Client: I want to understand what improves a nanobody against a DUF2325 domain-containing protein from Lachnospiraceae. These are the two chains, each numbered sequentially.

Target sequence: MSVVIVGGHDRMVSQYKKICKEHKCKVKVFTQMRADFCNQIGKPDAVILFTNTVSHKMVRCAVAEAEKNDAEIIRSHTSSQAALNKILSQICA

Starting nanobody: QVQLQESGGGLVQSGGSLRLSCAASRNISSFSALGWYRQAPGNQRELVASIYWSGSTNYVDSVKGRFTISRDIAENTVYLQMNSLNPEDTAVYYCKGSKWRYTGLVDYWGKGTQVTVSS

In silico complex, binder last:
Amino acid sequence: MSVVIVGGHDRMVSQYKKICKEHKCKVKVFTQMRADFCNQIGKPDAVILFTNTVSHKMVRCAVAEAEKNDAEIIRSHTSSQAALNKILSQICA
Amino acid sequence: QVQLQESGGGLVQSGGSLRLSCAASRNISSFSALGWYRQAPGNQRELVASIYWSGSTNYVDSVKGRFTISRDIAENTVYLQMNSLNPEDTAVYYCKGSKWRYTGLVDYWGKGTQVTVSS
Repeated sequence: MSVVIVGGHDRMVSQYKKICKEHKCKVKVFTQMRADFCNQIGKPDAVILFTNTVSHKMVRCAVAEAEKNDAEIIRSHTSSQAALNKILSQICA
Repeated sequence: QVQLQESGGGLVQSGGSLRLSCAASRNISSFSALGWYRQAPGNQRELVASIYWSGSTNYVDSVKGRFTISRDIAENTVYLQMNSLNPEDTAVYYCKGSKWRYTGLVDYWGKGTQVTVSS
């Protein structure tokens, strides 16, 4: 499974990647808006939105790209390791 | 947008076999779960079998050893192989897919296909 994480904290990026690896998921992490963000999302199986840390512009773009590419979209108000583990357990079951 | 269409139902003698197919309009690898449900007249719709993204399966006790759920990702199709059928298996069989959307987990249902098992 390939996953894109949108949001979270910069300090957590290595932990997010470790958790995804433990679930055997490939991951890209975007914690901040970039000029090419929308183009870099690609065609993942799922997009994980940590809504507590993202701008409305990031949300709109991530949702639009996910819908266009038929990706699952999971939102979480929290961006903790526990939150990510719960999400991955649900979508990688 | 997401559409599921069942086929393969029909009339079969007790002890016979049928294979149900569920064609999806979207990539089935994008569903967290796919499954088969059935509903006999006067009864509630009940789970028959599920297959998860990982390929793990789950079956209701009454069909274990007789029914097999499988999928073909390349064909975007989920199957239910039904063997050793008996009249109690008579029902409308529904394909279900569960997918995470922005609003939450959403269930999608097919229209159903009739399976009738004669004694």

How does the starting design sit?

Consultant: All three CDRs touch the target. In CDR3, Tyr102 packs among the target's Leu49, Val59, Val63, Ile73 and Arg75, while Trp100 packs on the target's Glu72 and Ile74 and pairs backbone to backbone with its Ile73. Lys99 and Arg101 form salt bridges with the target's Asp70 and Glu67. In CDR1, Arg26 packs on Asp70, Ser30 hydrogen-bonds to it, and the backbone of Ser32 bonds to Glu72. In CDR2, Trp53 packs on the target's Met1 and Ser54 hydrogen-bonds to the backbone of its Ala93. Structures and outcomes here are all computed: a structural model considers these effects likely, but no experiment has verified them. A mutant replaces the reference only if it is predicted to be better.

Client: Take F31D/S54I first, one mutation in CDR1 and one in CDR2.

Consultant: It is predicted to bind much more weakly, so the starting design remains the reference. The model no longer places the binder with confidence. Phe31 only grazes the target's Glu72, whereas Ser54 bonds to the backbone of Ala93 through both its side chain and its own backbone. Isoleucine has no polar group to replace that side-chain bond, which may contribute, though the two mutations can't be separated.

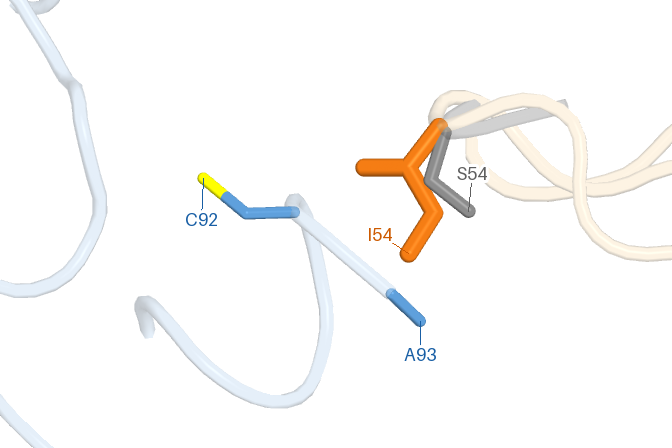
Close-up of S54I laid onto the earlier pose, with the old side chain gray, the new one orange, and the target's Cys92 and Ala93 blue. Only one of the repeated predictions is pictured each time, with dashes for its possible hydrogen bonds; the description keeps to bonds found in a majority of the models.

Client: What about S54R/T103V, in CDR2 and CDR3?

Consultant: This mutant is a better predicted binder and becomes the reference. Arg54 keeps the backbone pairing with the target's Ala93, packs on Cys92 and Ala93, and its side chain bonds to the backbones of His23 and Cys92. Position 103 only brushes the target's Arg75, before and after. The longer, hydrogen-bonding arginine is the likelier source of the gain. Nearby, Arg26 gains a salt bridge with Asp70, and Tyr52 now packs on Ala93.

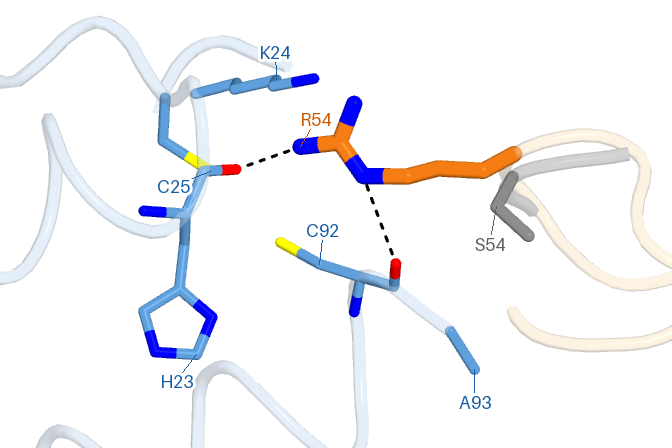
Close-up of S54R with the target's His23, Lys24, Cys25, Cys92 and Ala93.

Client: Now W53D/W100F, in CDR2 and CDR3.

Consultant: Computed binding goes down sharply, and the reference stands. Trp53 packs on the target's Met1; Trp100 covers Glu72 and Ile74, and its backbone bonds to Glu72 and Ile73. The mutant has no dependable pose, so its new contacts can't be read. Phenylalanine is smaller than tryptophan and may fill the site at 100 less well, but Asp53 could be equally responsible.

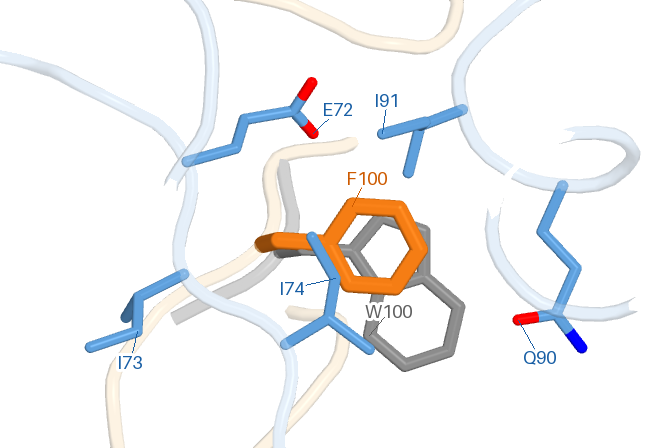
Close-up of W100F laid onto the earlier pose, with the target's Glu72, Ile73, Ile74, Gln90 and Ile91.

Client: And Y52T/R54K, both in CDR2?

Consultant: The pair is predicted to be severely damaging and is not kept. Tyr52 packs on the target's Ala93, beside Arg54 with its bonds to the backbones of His23 and Cys92. Lysine keeps the positive charge but has fewer groups for hydrogen bonding, and threonine lacks the aromatic ring. Either loss might matter; the binder is no longer placed reliably.

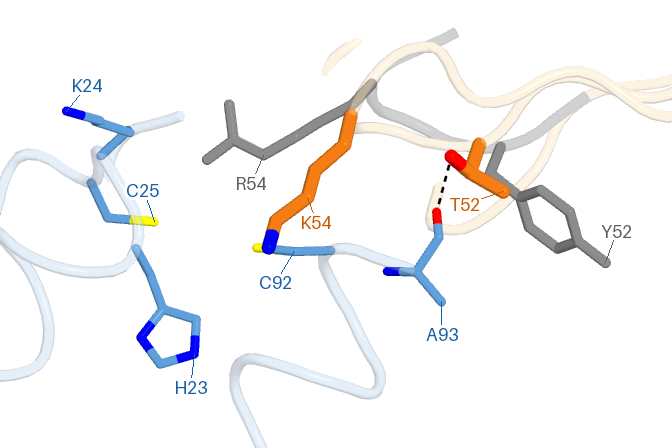
Close-up of Y52T and R54K with the target's His23, Lys24, Cys25, Cys92 and Ala93.

Client: Next, W100F/Y102S, both in CDR3.

Consultant: By the model, this mutant is far less likely to bind, so the reference is unchanged. Trp100 lies over the target's Glu72 and Ile74, and Tyr102 sits among Leu49, Val59, Val63, Ile73 and Arg75. Serine is small and polar, so it probably leaves much of that largely hydrophobic pocket empty. Since Trp100 changes too, the blame can't be assigned.

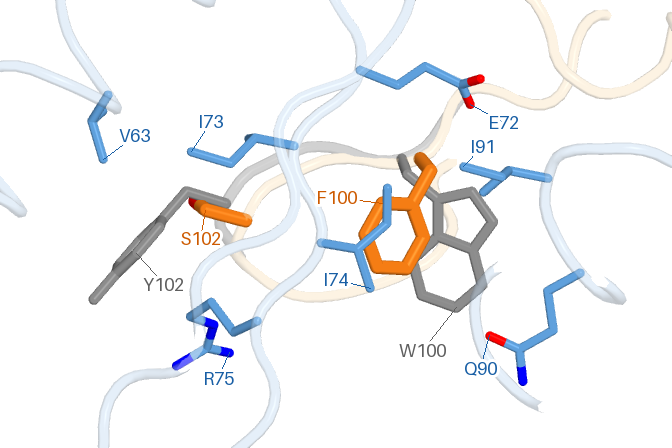
Close-up of W100F and Y102S laid onto the earlier pose, with the target's Val63, Glu72, Ile73, Ile74, Arg75, Gln90 and Ile91.

Client: Y52F/Y102F removes only two hydroxyls. How does it fare?

Consultant: Much worse: it is predicted to bind far more weakly, and the reference holds. Both rings remain, yet confidence in the pose is lost. The reference contacts show Tyr52 packing on the target's Ala93 and Tyr102 packing in its pocket, with a backbone bond to Arg75. Neither hydroxyl has a listed bond to the target, so the contacts don't explain the size of the drop.

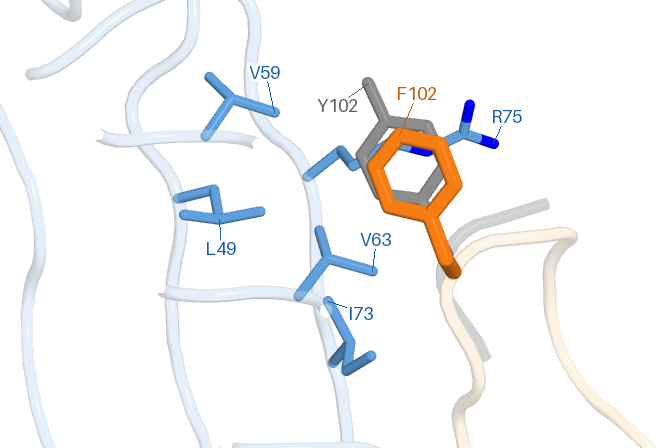
Close-up of Y102F with the target's Leu49, Val59, Val63, Ile73 and Arg75.

Client: Then R54P/Y102F, in CDR2 and CDR3.

Consultant: This is another much poorer predicted binder, and it is dropped. Arg54 pairs with the backbone of the target's Ala93 and reaches the backbones of His23 and Cys92. Proline has no backbone NH and no polar side chain, so it probably can't reproduce that set of bonds. Y102F is present as well, so its share remains unknown.

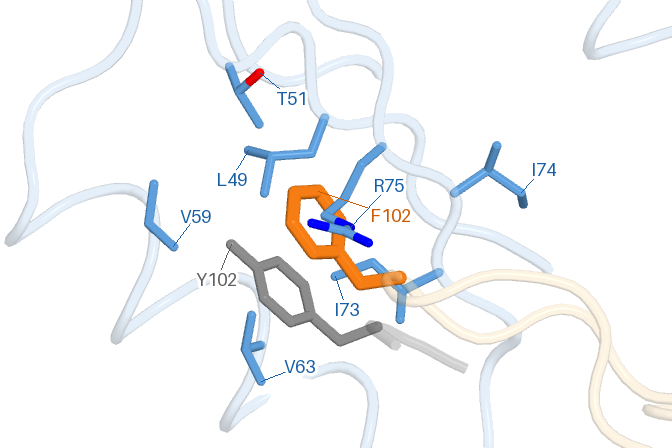
Close-up of Y102F laid onto the earlier pose, with the target's Leu49, Thr51, Val59, Val63, Ile73, Ile74 and Arg75.

Client: How about S30T/Y52S, in CDR1 and CDR2?

Consultant: Computed binding falls a long way, leaving the reference in place. In this reference Ser30 only skims the target's Asp70 and Glu72, while Tyr52 packs on Ala93. Replacing that aromatic ring with a small serine is the more plausible cause, but the mutant's pose is too uncertain to confirm it.

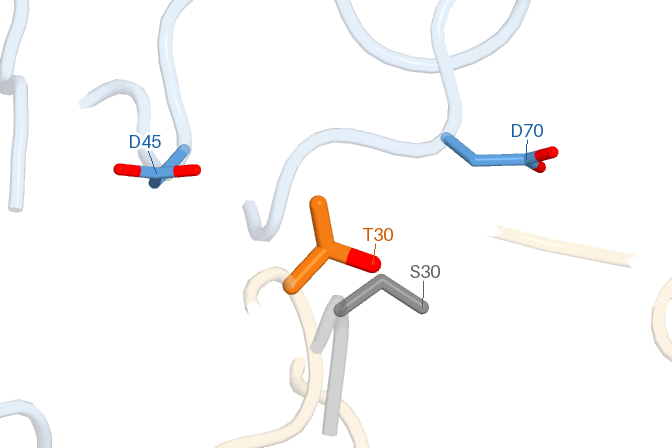
Close-up of S30T with the target's Asp45 and Asp70.

Client: R54S/Y102N restores the original serine at 54 and changes CDR3.

Consultant: The combination is predicted to be highly damaging and is rejected. Ser54 was workable in the starting design, so Asn102 may be the heavier burden: it puts a small polar group where Tyr102 packs against the target's Leu49, Val59, Val63 and Ile73. Arginine's bonds to the His23 and Cys92 backbones are also at stake, and no steady pose remains to settle the matter.

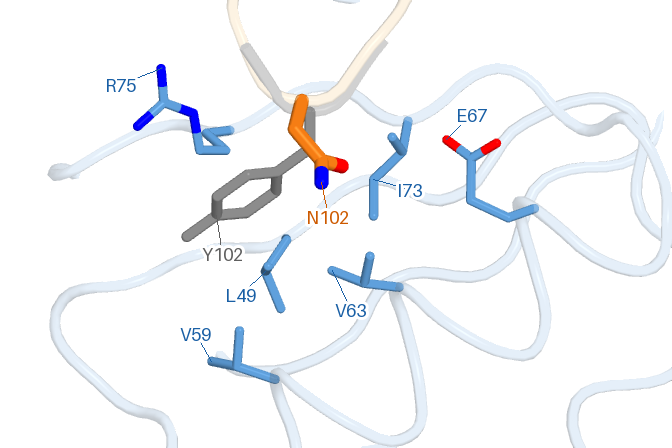
Close-up of Y102N laid onto the earlier pose, with the target's Leu49, Val59, Val63, Glu67, Ile73 and Arg75.

Client: Consider N27H/S30H, both in CDR1.

Consultant: It is predicted to bind more tightly, and both mutations enter the reference. His30 packs on the target's Asp70 and hydrogen-bonds to both its side chain and its backbone, where Ser30 had only slight contact. His27 has no lasting contact with the target. The benefit therefore probably comes from His30, a larger polar ring that suits an acidic neighbor.

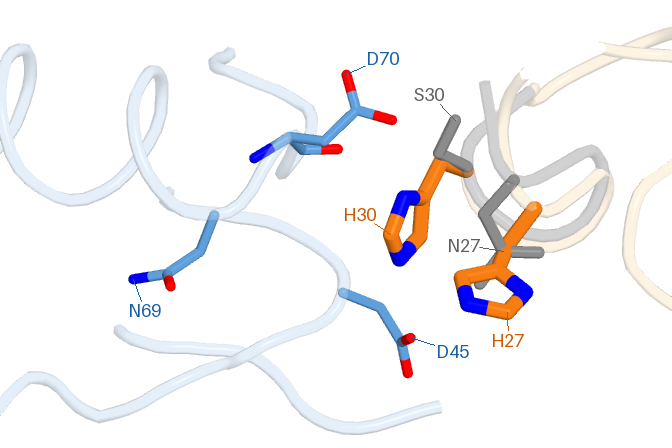
Close-up of N27H and S30H with the target's Asp45, Asn69 and Asp70.

Client: And G55S/W100Y, in CDR2 and CDR3?

Consultant: This one is a poorer predicted binder, though it keeps a readable pose; the reference stays. Tyr100 retains the contacts with the target's Glu72, Ile73 and Ile74 and adds packing on Ile91. Position 55 still just grazes Ala93. The visible loss is elsewhere, in the bond from the backbone of Ser32 to Glu72. Tyrosine's smaller ring may suit the site less well, but the contacts offer only a partial explanation.

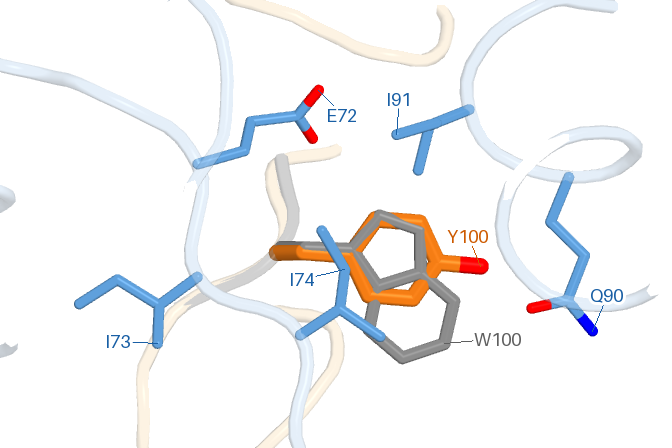
Close-up of W100Y with the target's Glu72, Ile73, Ile74, Gln90 and Ile91.

Client: H27N/W53T returns 27 to asparagine and changes 53 in CDR2.

Consultant: The mutant is predicted to be advantageous and becomes the reference. Trp53 gives up its packing on the target's Met1, and the side chain of Thr53 bonds to the backbone of Ile91 instead. Asn27 merely touches Asp70. His30 gains a bond to Asp45, while Arg54 loses its bond to the Cys92 backbone. A small polar residue at 53 appears to suit this edge, though H27N could contribute.

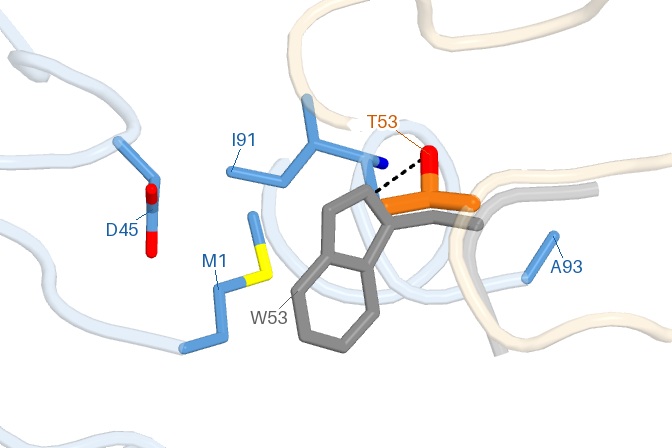
Close-up of W53T with the target's Met1, Asp45, Ile91 and Ala93.

Client: What does S32T/T53I do, in CDR1 and CDR2?

Consultant: It is predicted to bind more weakly, so neither mutation is kept. Thr32 preserves both of serine's hydrogen bonds to the target's Glu72. Ile53 packs on Cys92 but loses the side-chain bond to the backbone of Ile91, as expected for a nonpolar residue. That lost bond is the likelier reason.

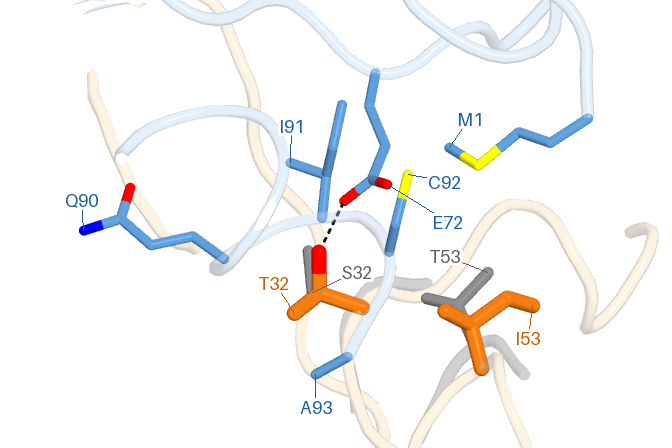
Close-up of S32T and T53I with the target's Met1, Glu72, Gln90, Ile91, Cys92 and Ala93.

Client: R101I/Y102Q changes two CDR3 neighbors.

Consultant: The model rates it far less likely to bind, and the reference survives. Arg101 forms a salt bridge with the target's Glu67, which uncharged isoleucine can't make. Gln102 also removes the ring that packs among Leu49, Val59, Val63 and Ile73. Both losses are plausible causes, and the pose is too doubtful to rank them.

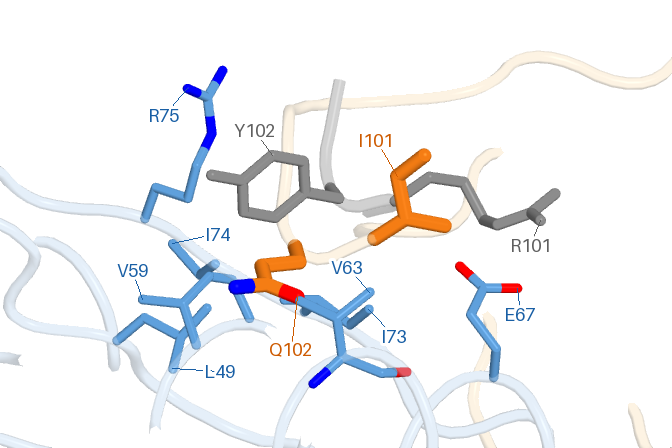
Close-up of R101I and Y102Q laid onto the earlier pose, with the target's Leu49, Val59, Val63, Glu67, Ile73, Ile74 and Arg75.

Client: And R54N/W100F, in CDR2 and CDR3?

Consultant: A steep drop in computed binding rules it out. In the current reference, the side chain of Arg54 bonds to the backbones of the target's His23 and Lys24 and packs on Lys24 and Cys92. Asparagine is shorter and probably can't reach as far. Phe100 again replaces the larger Trp100 over Glu72 and Ile74, so the damage can't be divided between them.

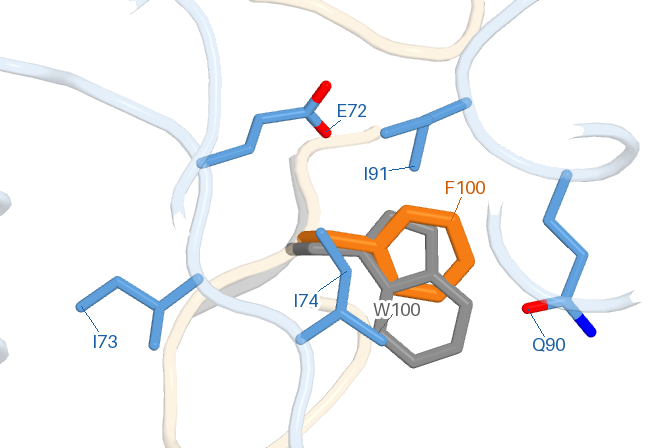
Close-up of W100F laid onto the earlier pose, with the target's Glu72, Ile73, Ile74, Gln90 and Ile91.

Client: H30S/W100F puts serine back at 30.

Consultant: It is a much poorer predicted binder, and His30 stays. His30 bonds to the target's Asp45 and to the backbone of Asp70, packing on both residues; serine is too small to cover as much. Yet earlier references carried Ser30 and still held a pose, so W100F may account for more of the collapse.

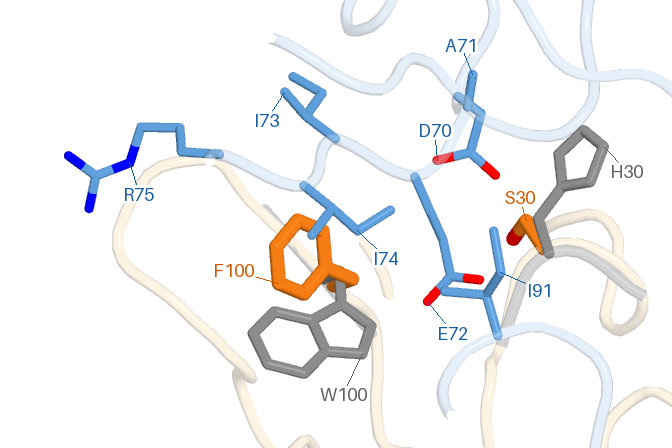
Close-up of H30S and W100F laid onto the earlier pose, with the target's Asp70, Ala71, Glu72, Ile73, Ile74, Arg75 and Ile91.

Client: Next is S56R/R101I, in CDR2 and CDR3.

Consultant: The pair is predicted to be badly damaging, so the reference keeps Ser56 and Arg101. Ile101 again removes the charge that pairs with the target's Glu67, a likely contributor. Ser56 has only marginal contact with Ala93, and without a trustworthy pose the effect of a bulky arginine there is unclear.

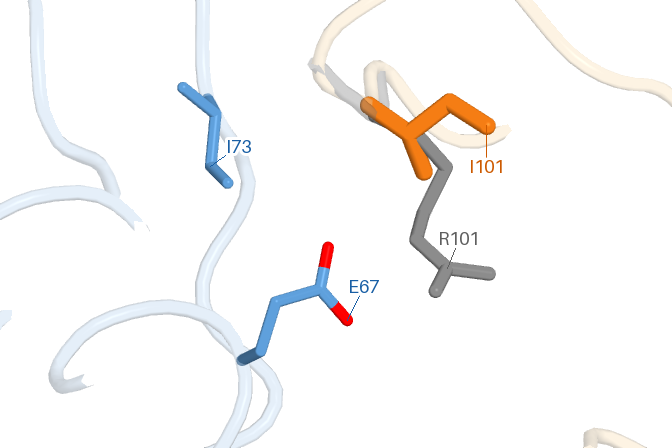
Close-up of R101I laid onto the earlier pose, with the target's Glu67 and Ile73.

Client: How does F31W/R54Q compare, in CDR1 and CDR2?

Consultant: Very poorly: it is predicted to bind much more weakly and is discarded. Phe31 scarcely meets the target's Glu72, so its contacts say little about the effect of tryptophan. Gln54 is shorter than arginine and uncharged, and may not recover the bonds to the His23 and Lys24 backbones. The binder's placement is again unreliable.

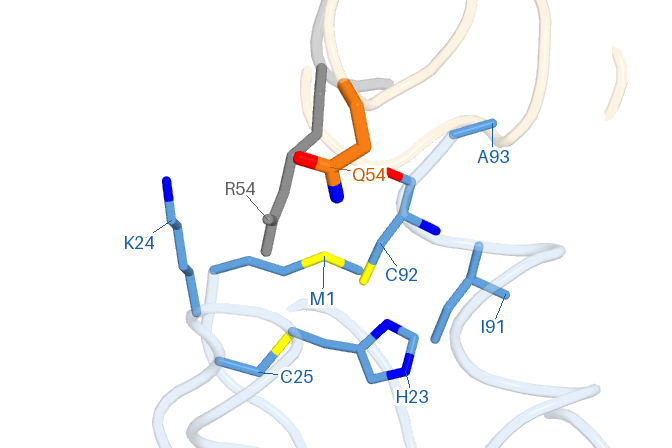
Close-up of R54Q laid onto the earlier pose, with the target's Met1, His23, Lys24, Cys25, Ile91, Cys92 and Ala93.

Client: And G55F/S56A, both in CDR2?

Consultant: Computed binding goes down heavily, and the reference is retained. Phe55 packs on the target's Ala93, but Tyr52 loses its packing there and Thr53 its bond to the Ile91 backbone. Arg54 gives up the His23 backbone while gaining a salt bridge with Glu72 and contacts with Met1 and Ile91. Phenylalanine's bulk probably disturbs the loop, and the new contacts don't compensate in the prediction.

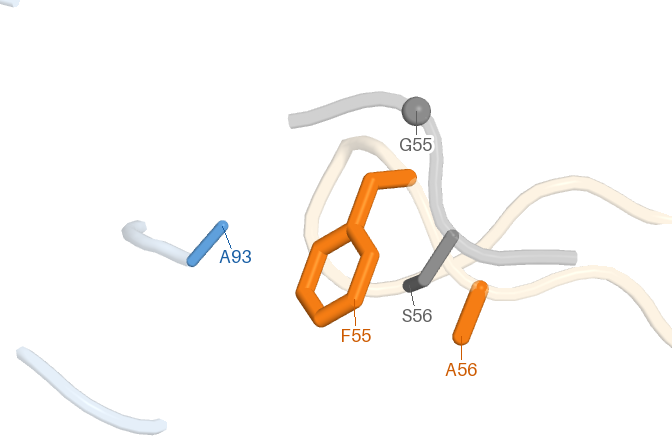
Close-up of G55F and S56A with the target's Ala93.

Client: Which design comes out on top overall?

Consultant: The current reference, which carries S30H/W53T/S54R/T103V relative to the start. It is predicted to bind far more tightly than the starting design, with moderate confidence in its interface.

Final design: QVQLQESGGGLVQSGGSLRLSCAASRNISHFSALGWYRQAPGNQRELVASIYTRGSTNYVDSVKGRFTISRDIAENTVYLQMNSLNPEDTAVYYCKGSKWRYVGLVDYWGKGTQVTVSS

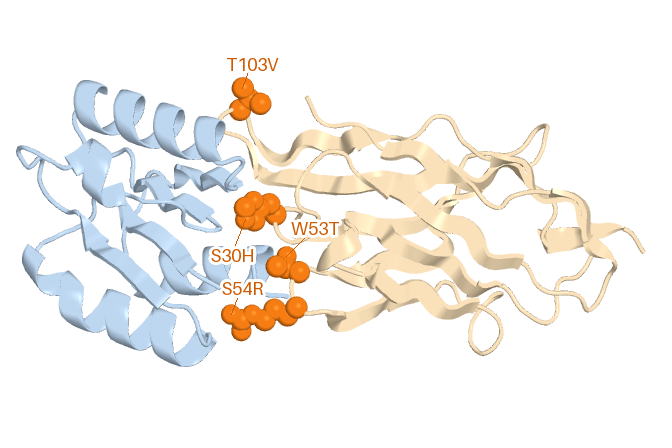
The whole final complex, with the target pale blue, the binder pale orange, and the side chains that differ from the start as orange spheres.

Client: So what does this target want from a binder?

Consultant: The predictions favor a large aromatic anchor in CDR3. Tyr102 fills the pocket around the target's Leu49, Val59, Val63 and Ile73, and every mutant that changes it fares much worse, even with phenylalanine, though always alongside another mutation. Trp100 looks similarly demanding: phenylalanine appears only in severe losses, tyrosine in a milder one.

Around that anchor, the target is acidic. Arg101 suits Glu67, and Lys99 and Arg26 suit Asp70, although those last two are never varied. His30 suits Asp45 and Asp70, and Ser32 bonds to Glu72.

In CDR2, the model favors Arg54 for reaching backbone groups near His23 and Lys24, Thr53 for bonding to Ile91, and an intact Tyr52 against Ala93. Positions 55 and 56 are best left small, since the mutants with bulk there do badly.

What to avoid, by these predictions, is trimming the CDR3 aromatics, removing the charge at 101, or replacing Arg54 with a shorter side chain or proline. Most mutations were tested in pairs, so the individual blame remains provisional.